User: How does this nanobody sit on its target, a bacterial cupin?

Target: MLGHNMESRLSYLEMEAGAEIPLHHHPHEQGGILLSGRMELTIGDETRVVEPGALYLIPPNVPHRAVAVGGPAVVLDVFSPVREDYAAMTNRYIPSQQ

Starting design: QVQLQESGGGTVQPGGSLKLSCSAAPESTISKYFMGWFRQAPGQEREFVAGIDASGDNTYYADSVKGRFTISRDNAMNAVYLQMNSVKAEDTAVYYCAAIDLSNFGVFGRAYFYWGQGTQVTVSS

Predicted starting complex, target first:
């Protein structure tokens, strides 16, 4: 993951307002963070509009889609191989940030 | 937990240079965070400017500042810097330092941002 393992590929992306990453899937896991703007994010069967600080994880082969809404969005994505400690990282929240 | 304080803001002429600093407390706290600089101009939303990962190995820049601004970190000094070169009128904004905790990935997880107070940069003749 970010800062955890340097084996991952990093992808920095600026999305113009209304830009869409169409629904797709791939065999690698994908983690990411929304740094600026708002994004309508679909992961599997769930869709949410997320704000800066969204720290999402897309499991391998799960369909996903993203649209920059209400303005441009900036994301930093990490495409990584599966790790033995992966499950321990994917479902934690930082409670003080609710 | 992490308290951030920006400094170095001020007025600078177009084409000039300015260096912003971000000091953190308590000591030795930023080494685990992705550190970023963000800015907010009047009537605009806060936008990403530059970021640097915890190790310092990878840096990221908004397209609007790439080639002109350089982010760096000094974990021993518990500080992050933004060197602003070839500044333009559009760089006028309040600049914020952020420490971003990336430890809680989830399908719809949420990172916590620790923000500084901001420092004003004004680019004018």
């Amino acid at each position: 993951m970010l800062g955890h393992n340097m084996e991952s590929r990093l992808s920095y992306l600026e999305m113009e307002a209304g830009a869409e990453i169409p629904l797709h899937h791939h065999p690698h896991e994908q983690g990411g963070i929304l740094l600026s703007g708002r994004m309508e994010l679909t992961i599997g069967d769930e869709t949410r509009v997320v704000e800066p600080g969204a720290l999402y994880l897309i499991p391998p082969n799960v369909p996903h889609r993203a649209v920059a809404v209400g303005g441009p969005a900036v994301v930093l994505d990490v495409f990584s191989p599966v790790r033995e400690d992966y499950a321990a990282m994917t479902n934690r929240y930082i409670p003080s940030q609710q | 937990q992490v308290q951030l304080q920006e400094s170095g803001g001020g007025t600078v002429q177009p084409g000039g240079s300015l260096k912003l600093s971000c000091s953190a407390a308590p000591e030795s706290t930023i080494s685990k965070y992705f550190m970023g600089w963000f800015r907010q101009a009047p009537g605009q939303e806060r936008e990403f400017v530059a970021g640097i990962d915890a190790s310092g190995d990878n840096t990221y820049y908004a397209d609007s500042v790439k080639g002109r601004f350089t982010i760096s970190r000094d974990n021993a000094m518990n500080a992050v810097y933004l060197q602003m070169n070839s500044v333009k009128a559009e760089d006028t904004a309040v600049y914020y330092c952020a420490a971003i905790d990336l430890s809680n990935f989830g399908v719809f997880g949420r990172a916590y941002f620790y923000w500084g107070q901001g420092t004003q940069v004004t680019v004018s003749s």

Model: CDR3 runs along a target strand, making backbone hydrogen bonds to G53, L55 and L57, while binder F105 and F108 rest on largely hydrophobic patches. Binder F34, F48 and Y60 cover a surface including target L10, Y12 and L76. Numbering is sequential along each chain, not by an antibody scheme. All structures and binding effects here are computed, not measured. Each mutant is compared with the incumbent, the best design so far.

User: Does the binder attach better after F105K+Y112R?

Model: F105 lies against target G31, G32, L55 and L57, while Y112 has no lasting contact. The mutant is predicted to attach far less well, with no reliable pose. Lysine probably suits that nonpolar patch poorly, though the two effects cannot be separated.

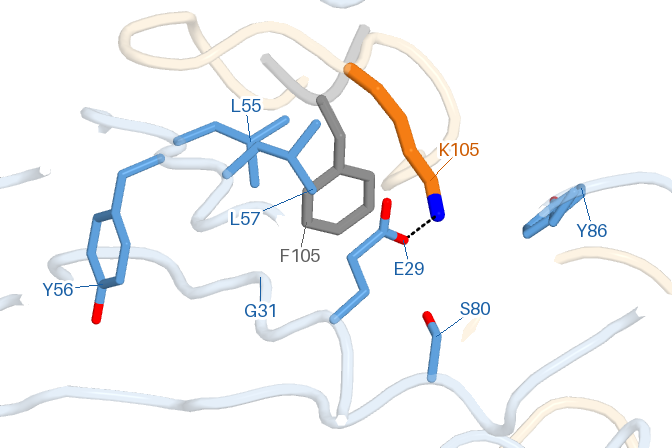
F105K near target G31, L55 and L57, with the old side chain gray, the new one orange and target residues blue. Here and below, any dashes link polar atoms that lie close in one sampled model; the text goes by what most predictions agree on, which may be fewer bonds.

User: Characterise the effect of F108S+A111D.

Model: F108 covers target L41, I43, E46, R48 and V50; A111 touches target G53 and L55, bonding to the G53 backbone. The prediction is strongly unfavourable, and no dependable placement emerges. Lost aromatic bulk and a crowded charge could both contribute.

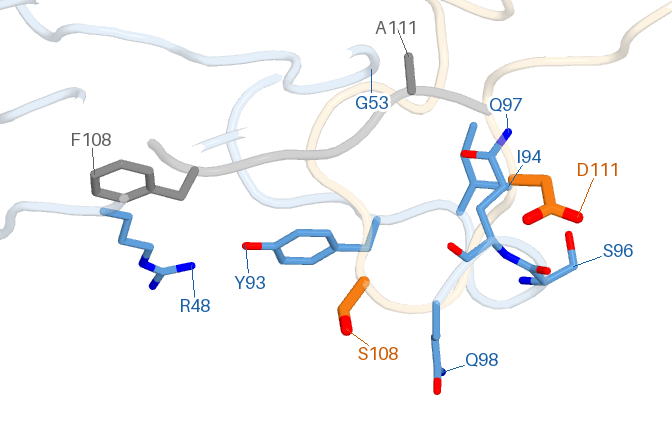
F108S+A111D laid onto the incumbent's pose, near target R48 and G53.

User: Does N104D weaken or strengthen the grip?

Model: N104 only grazes target L55 and I94, and the predicted grip is essentially unchanged. Aspartate still brushes L55. The pose shifts, losing binder E45's salt bridge to target R38 but adding packing elsewhere, which may compensate. The substitution is not kept.

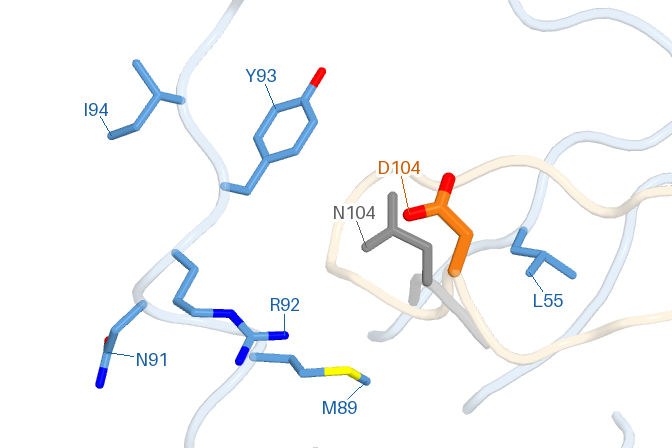
N104D near target L55 and I94.

User: Does A111V, at the alanine against target G53 and L55, improve recognition?

Model: No, predicted recognition worsens sharply, leaving no trustworthy pose. This single substitution suggests there is too little room for a branched side chain where the backbones meet.

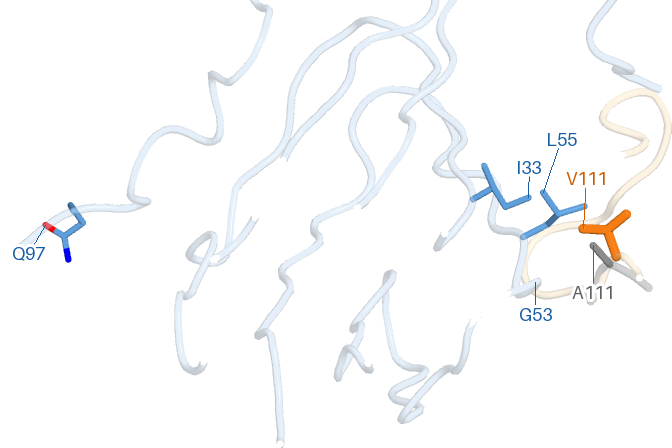
A111V near target I33, G53 and L55.

User: F108I+A111F changes the ring over target L41 and V50 and the alanine beside target G53. Does it improve on the incumbent?

Model: No, predicted binding declines steeply, and the binder cannot be placed reliably. Phenylalanine probably crowds position 111, while isoleucine may cover too little at 108.

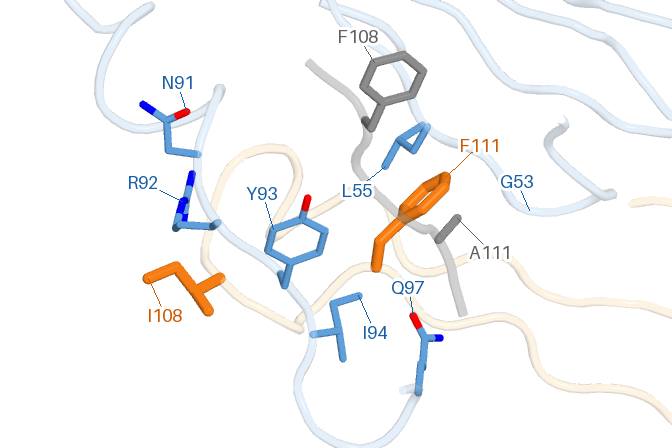
F108I+A111F laid onto the incumbent's pose, near target G53 and L55.

User: Does the binder attach better after F113Y?

Model: F113 rests on target I33 and G53. Modelled attachment is about as before, so the incumbent stays. Tyrosine keeps both contacts, suggesting that its hydroxyl is tolerated but adds little.

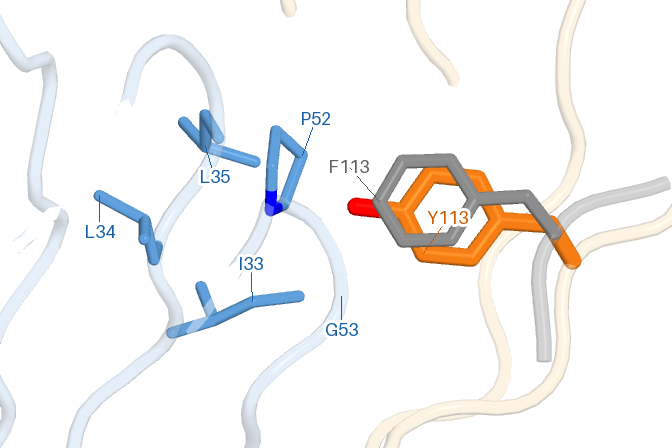
F113Y near target I33 and G53.

User: What is the effect of N58L+A111S?

Model: N58, in CDR2, touches target L10, and A111 meets target G53 and L55. The effect is unfavourable: predicted binding suffers. Both replacements keep those contacts, but the pose shifts, losing binder E45's salt bridge and the bond from binder G106 to target L55. Those losses may explain it, though neither substitution can be singled out.

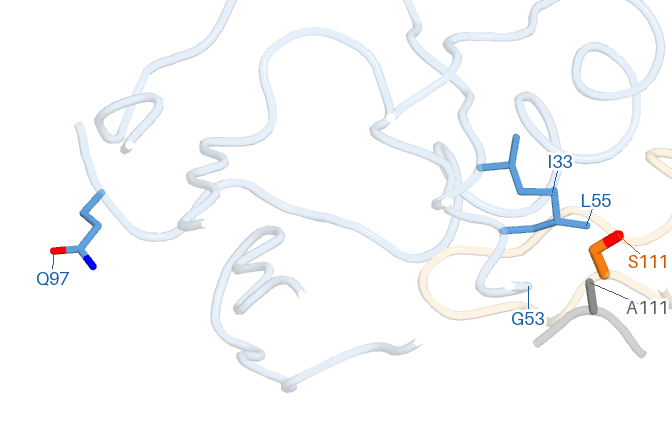
A111S near target I33, G53 and L55.

User: Does G106P+V107D tighten or loosen the grip?

Model: G106 makes backbone bonds to target L55 and L57, and V107 touches target I43. The predicted grip loosens greatly, with no convincing pose. Proline lacks the amide hydrogen used in strand pairing, and aspartate brings charge to a hydrophobic contact; either could be responsible.

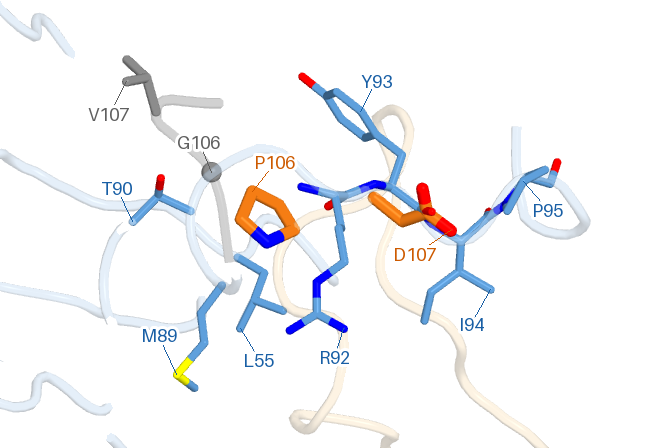
G106P+V107D laid onto the incumbent's pose, near target L55 and M89.

User: F105I+F108W replaces the rings on the target's G31 and L41 patches. Does recognition improve?

Model: Yes, predicted recognition improves, and this becomes the incumbent. I105 keeps target L55 and L57 but leaves G31 and G32, and binder G106 loses its L55 bond. W108 retains the old ring's contacts and adds a hydrogen bond to target E46. Its broader ring plausibly helps, but the gain belongs to the pair.

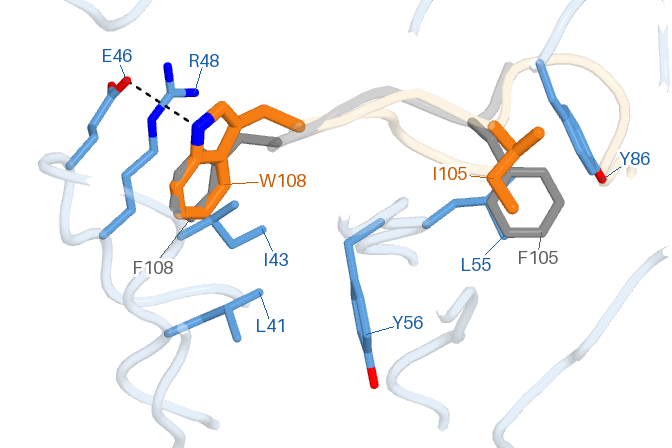
F105I+F108W near target L41, I43, E46, R48 and L55.

User: Compared with this incumbent, does G106I bind better?

Model: G106 now bonds only to the backbone of target L57. Predicted binding is on a par, so glycine stays. Isoleucine keeps that bond and binder V107 gains one to L57, perhaps offset by packing lost at binder L102 and A111.

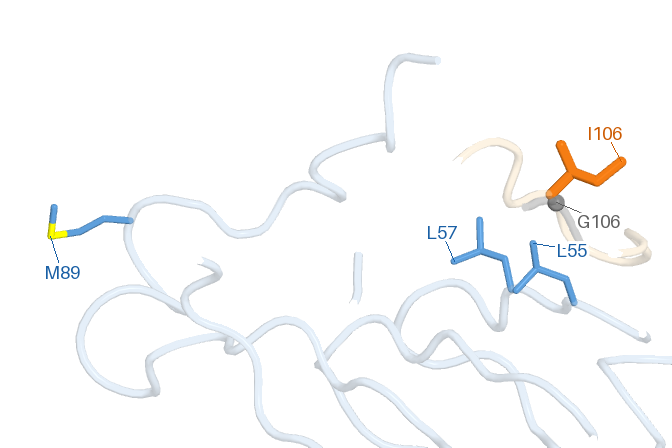
G106I near target L55, L57 and M89.

User: Does the binder attach better after Y60V?

Model: Y60, in CDR2, lies on target Y12 and L76. Predicted attachment is about as before, and tyrosine stays. Valine holds both contacts and also meets target L10 and S11, so a ring seems dispensable here.

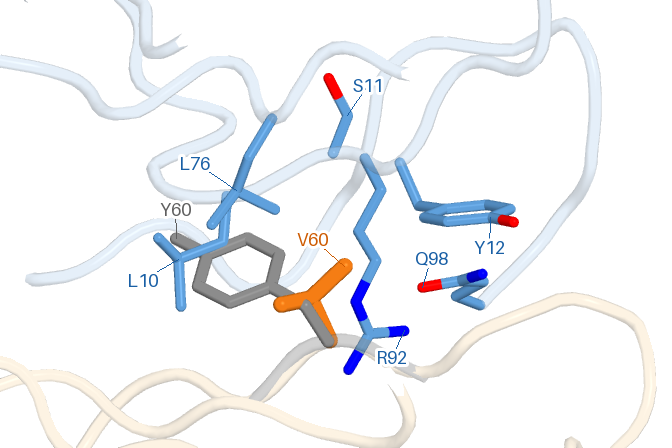
Y60V near target L10, S11, Y12 and L76, with the old binder laid onto the new pose.

User: Characterise the effect of I105F+W108S.

Model: I105 touches target L55 and L57, while W108 spans the target's L41 patch and bonds to E46. Predicted binding suffers badly, and no credible pose remains. Since the starting design accommodates F105, losing the ring at 108 is the likelier cause.

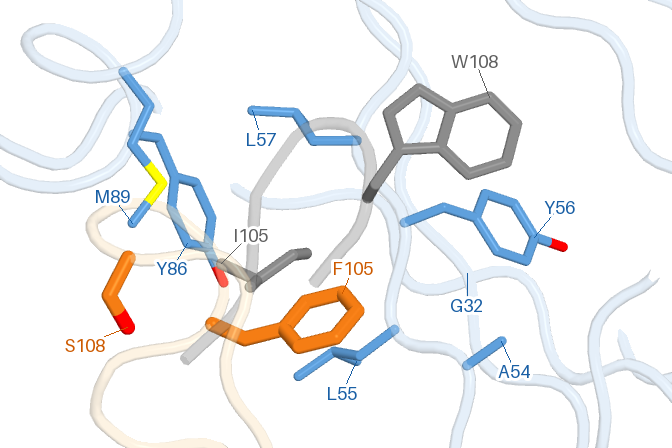
I105F+W108S laid onto the incumbent's pose, near target G32, L55 and L57.

User: Does G106S, at the glycine bonded to target L57, weaken or strengthen the grip?

Model: It strengthens the predicted grip and is carried forward. Serine keeps the backbone bond, and binder V107 adds another to target L57. Firmer strand pairing may help, but G106I gains the same bond without benefit. The difference may be that serine leaves the surrounding packing intact.

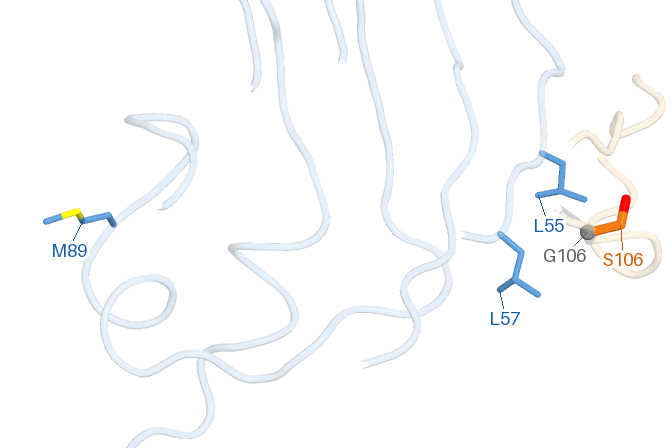
G106S near target L55, L57 and M89.

User: Does W108I improve recognition?

Model: W108 covers target L41, I43, E46, R48 and V50, with a hydrogen bond to E46. Predicted recognition becomes far worse, with no reliable placement. Hydrophobicity alone appears insufficient: this patch probably needs a broad, flat ring.

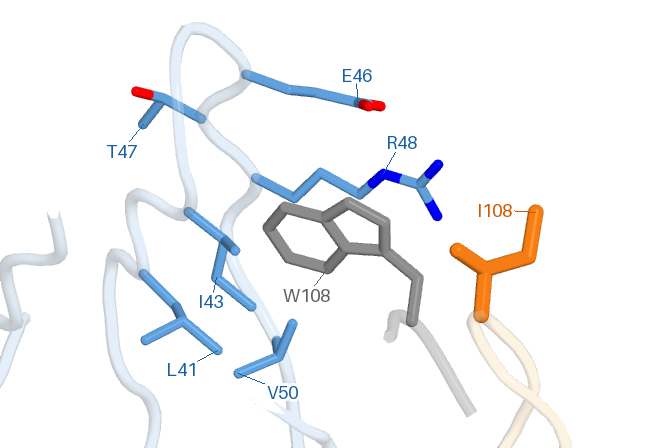
W108I laid onto the incumbent's pose, near target L41, I43, E46, R48 and V50.

User: Does V107I+F113Y bind better than the incumbent?

Model: V107 touches target I43 and P59 and bonds to L57; F113 meets target I33 and G53. Predicted binding improves, and both substitutions are kept. I107 retains valine's contacts, Y113 keeps only G53, and binder I105 now reaches target G31. As F113Y alone is neutral in the starting design, fuller packing by I107 is a plausible but unproven explanation.

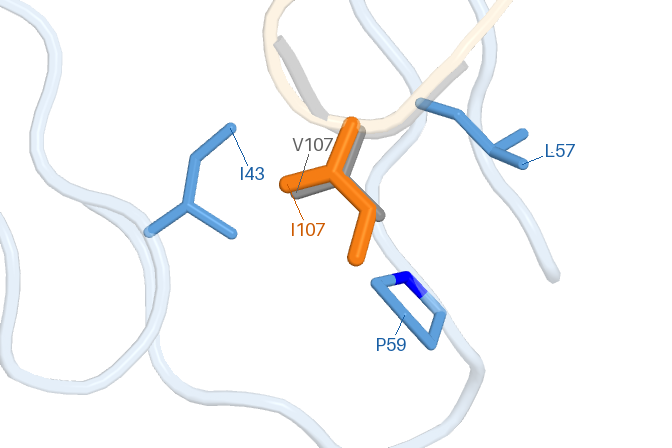
V107I near target I43, L57 and P59.

User: Does the binder attach better after I105F+W108F?

Model: I105 contacts target G31, L55, Y56 and L57, and W108 covers its usual patch around target L41. The mutant is predicted to attach less well. F105 gains target L2 and G32 but loses Y56, while F108 meets the same residues as tryptophan. The smaller ring may cover them less fully, though the contacts do not settle the cause.

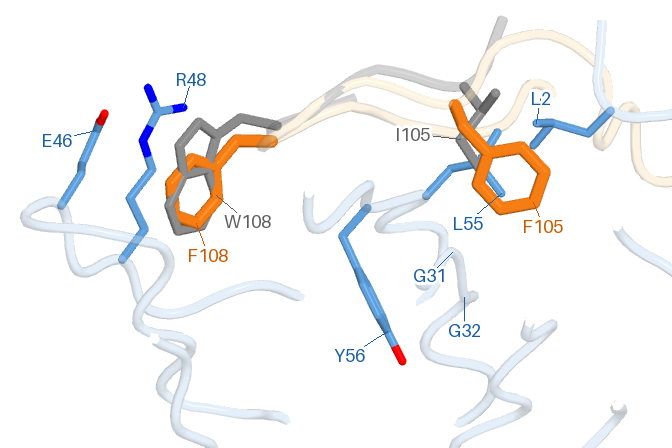
I105F+W108F near target L2, G31, G32, E46 and R48.

User: What is the effect of N104Q+A111G?

Model: N104 skims target L55; A111 rests on that leucine and bonds to target G53. The prediction is strongly unfavourable. Q104 has no persistent contact, G111 loses the bond and only brushes its neighbours, and binder L102 leaves target L55. Since position 104 tolerates aspartate, the likelier cause is losing alanine's methyl group, which both packs and restrains the backbone.

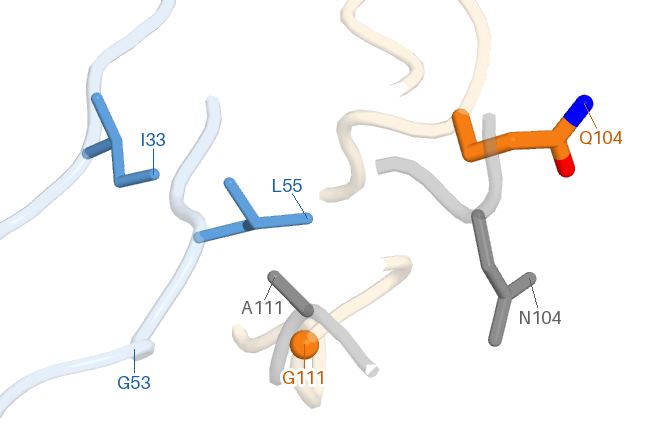
N104Q+A111G near target I33, G53 and L55.

User: Does S106T+W108F weaken or strengthen the grip?

Model: S106 bonds to the backbone of target L57, and W108 lies across target L41, I43, E46, R48 and V50. The predicted grip weakens. Both replacements keep those contacts, but binder I105 loses target G31. Both mutants containing W108F decline, which points to the smaller ring, although threonine may contribute.

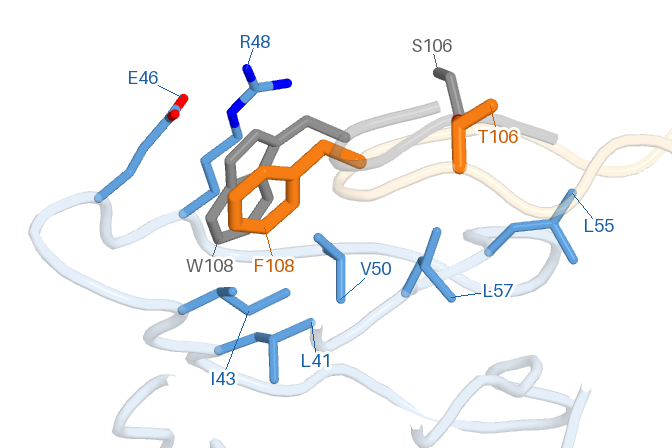
S106T+W108F near target L41, I43, E46, R48, V50 and L57.

User: Which design is best overall, and what does this target want?

Model: The best carries F105I+G106S+V107I+F108W+F113Y. It is predicted to bind far better than the start, with a confidently modelled interface.

Final design: QVQLQESGGGTVQPGGSLKLSCSAAPESTISKYFMGWFRQAPGQEREFVAGIDASGDNTYYADSVKGRFTISRDNAMNAVYLQMNSVKAEDTAVYYCAAIDLSNISIWGRAYYYWGQGTQVTVSS

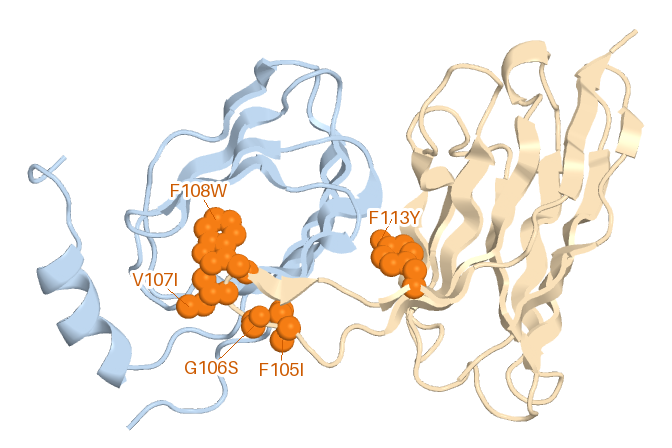
The final complex, with the target pale blue, the binder pale orange and side chains that differ from the start as orange spheres.

The predictions favour a CDR3 that pairs with the target's backbone, through binder 106 and 107 to L57, 109 to L55, and 111 to G53. Along that stretch they favour a large aromatic at 108, preferably tryptophan, and alanine at 111, where even valine appears too bulky and glycine probably offers too little. Hydrophobic side chains suit 105 and 107, both isoleucine in the best design, and serine does best among the residues tried at 106. Binder F34, F48 and Y60 supply further packing, and positions 60, 104 and 113 tolerate some change.

The predictions argue against removing the ring at 108 or replacing A111. Charge at 105 or 107 and proline at 106 also look unfavourable, though that evidence comes only from paired substitutions.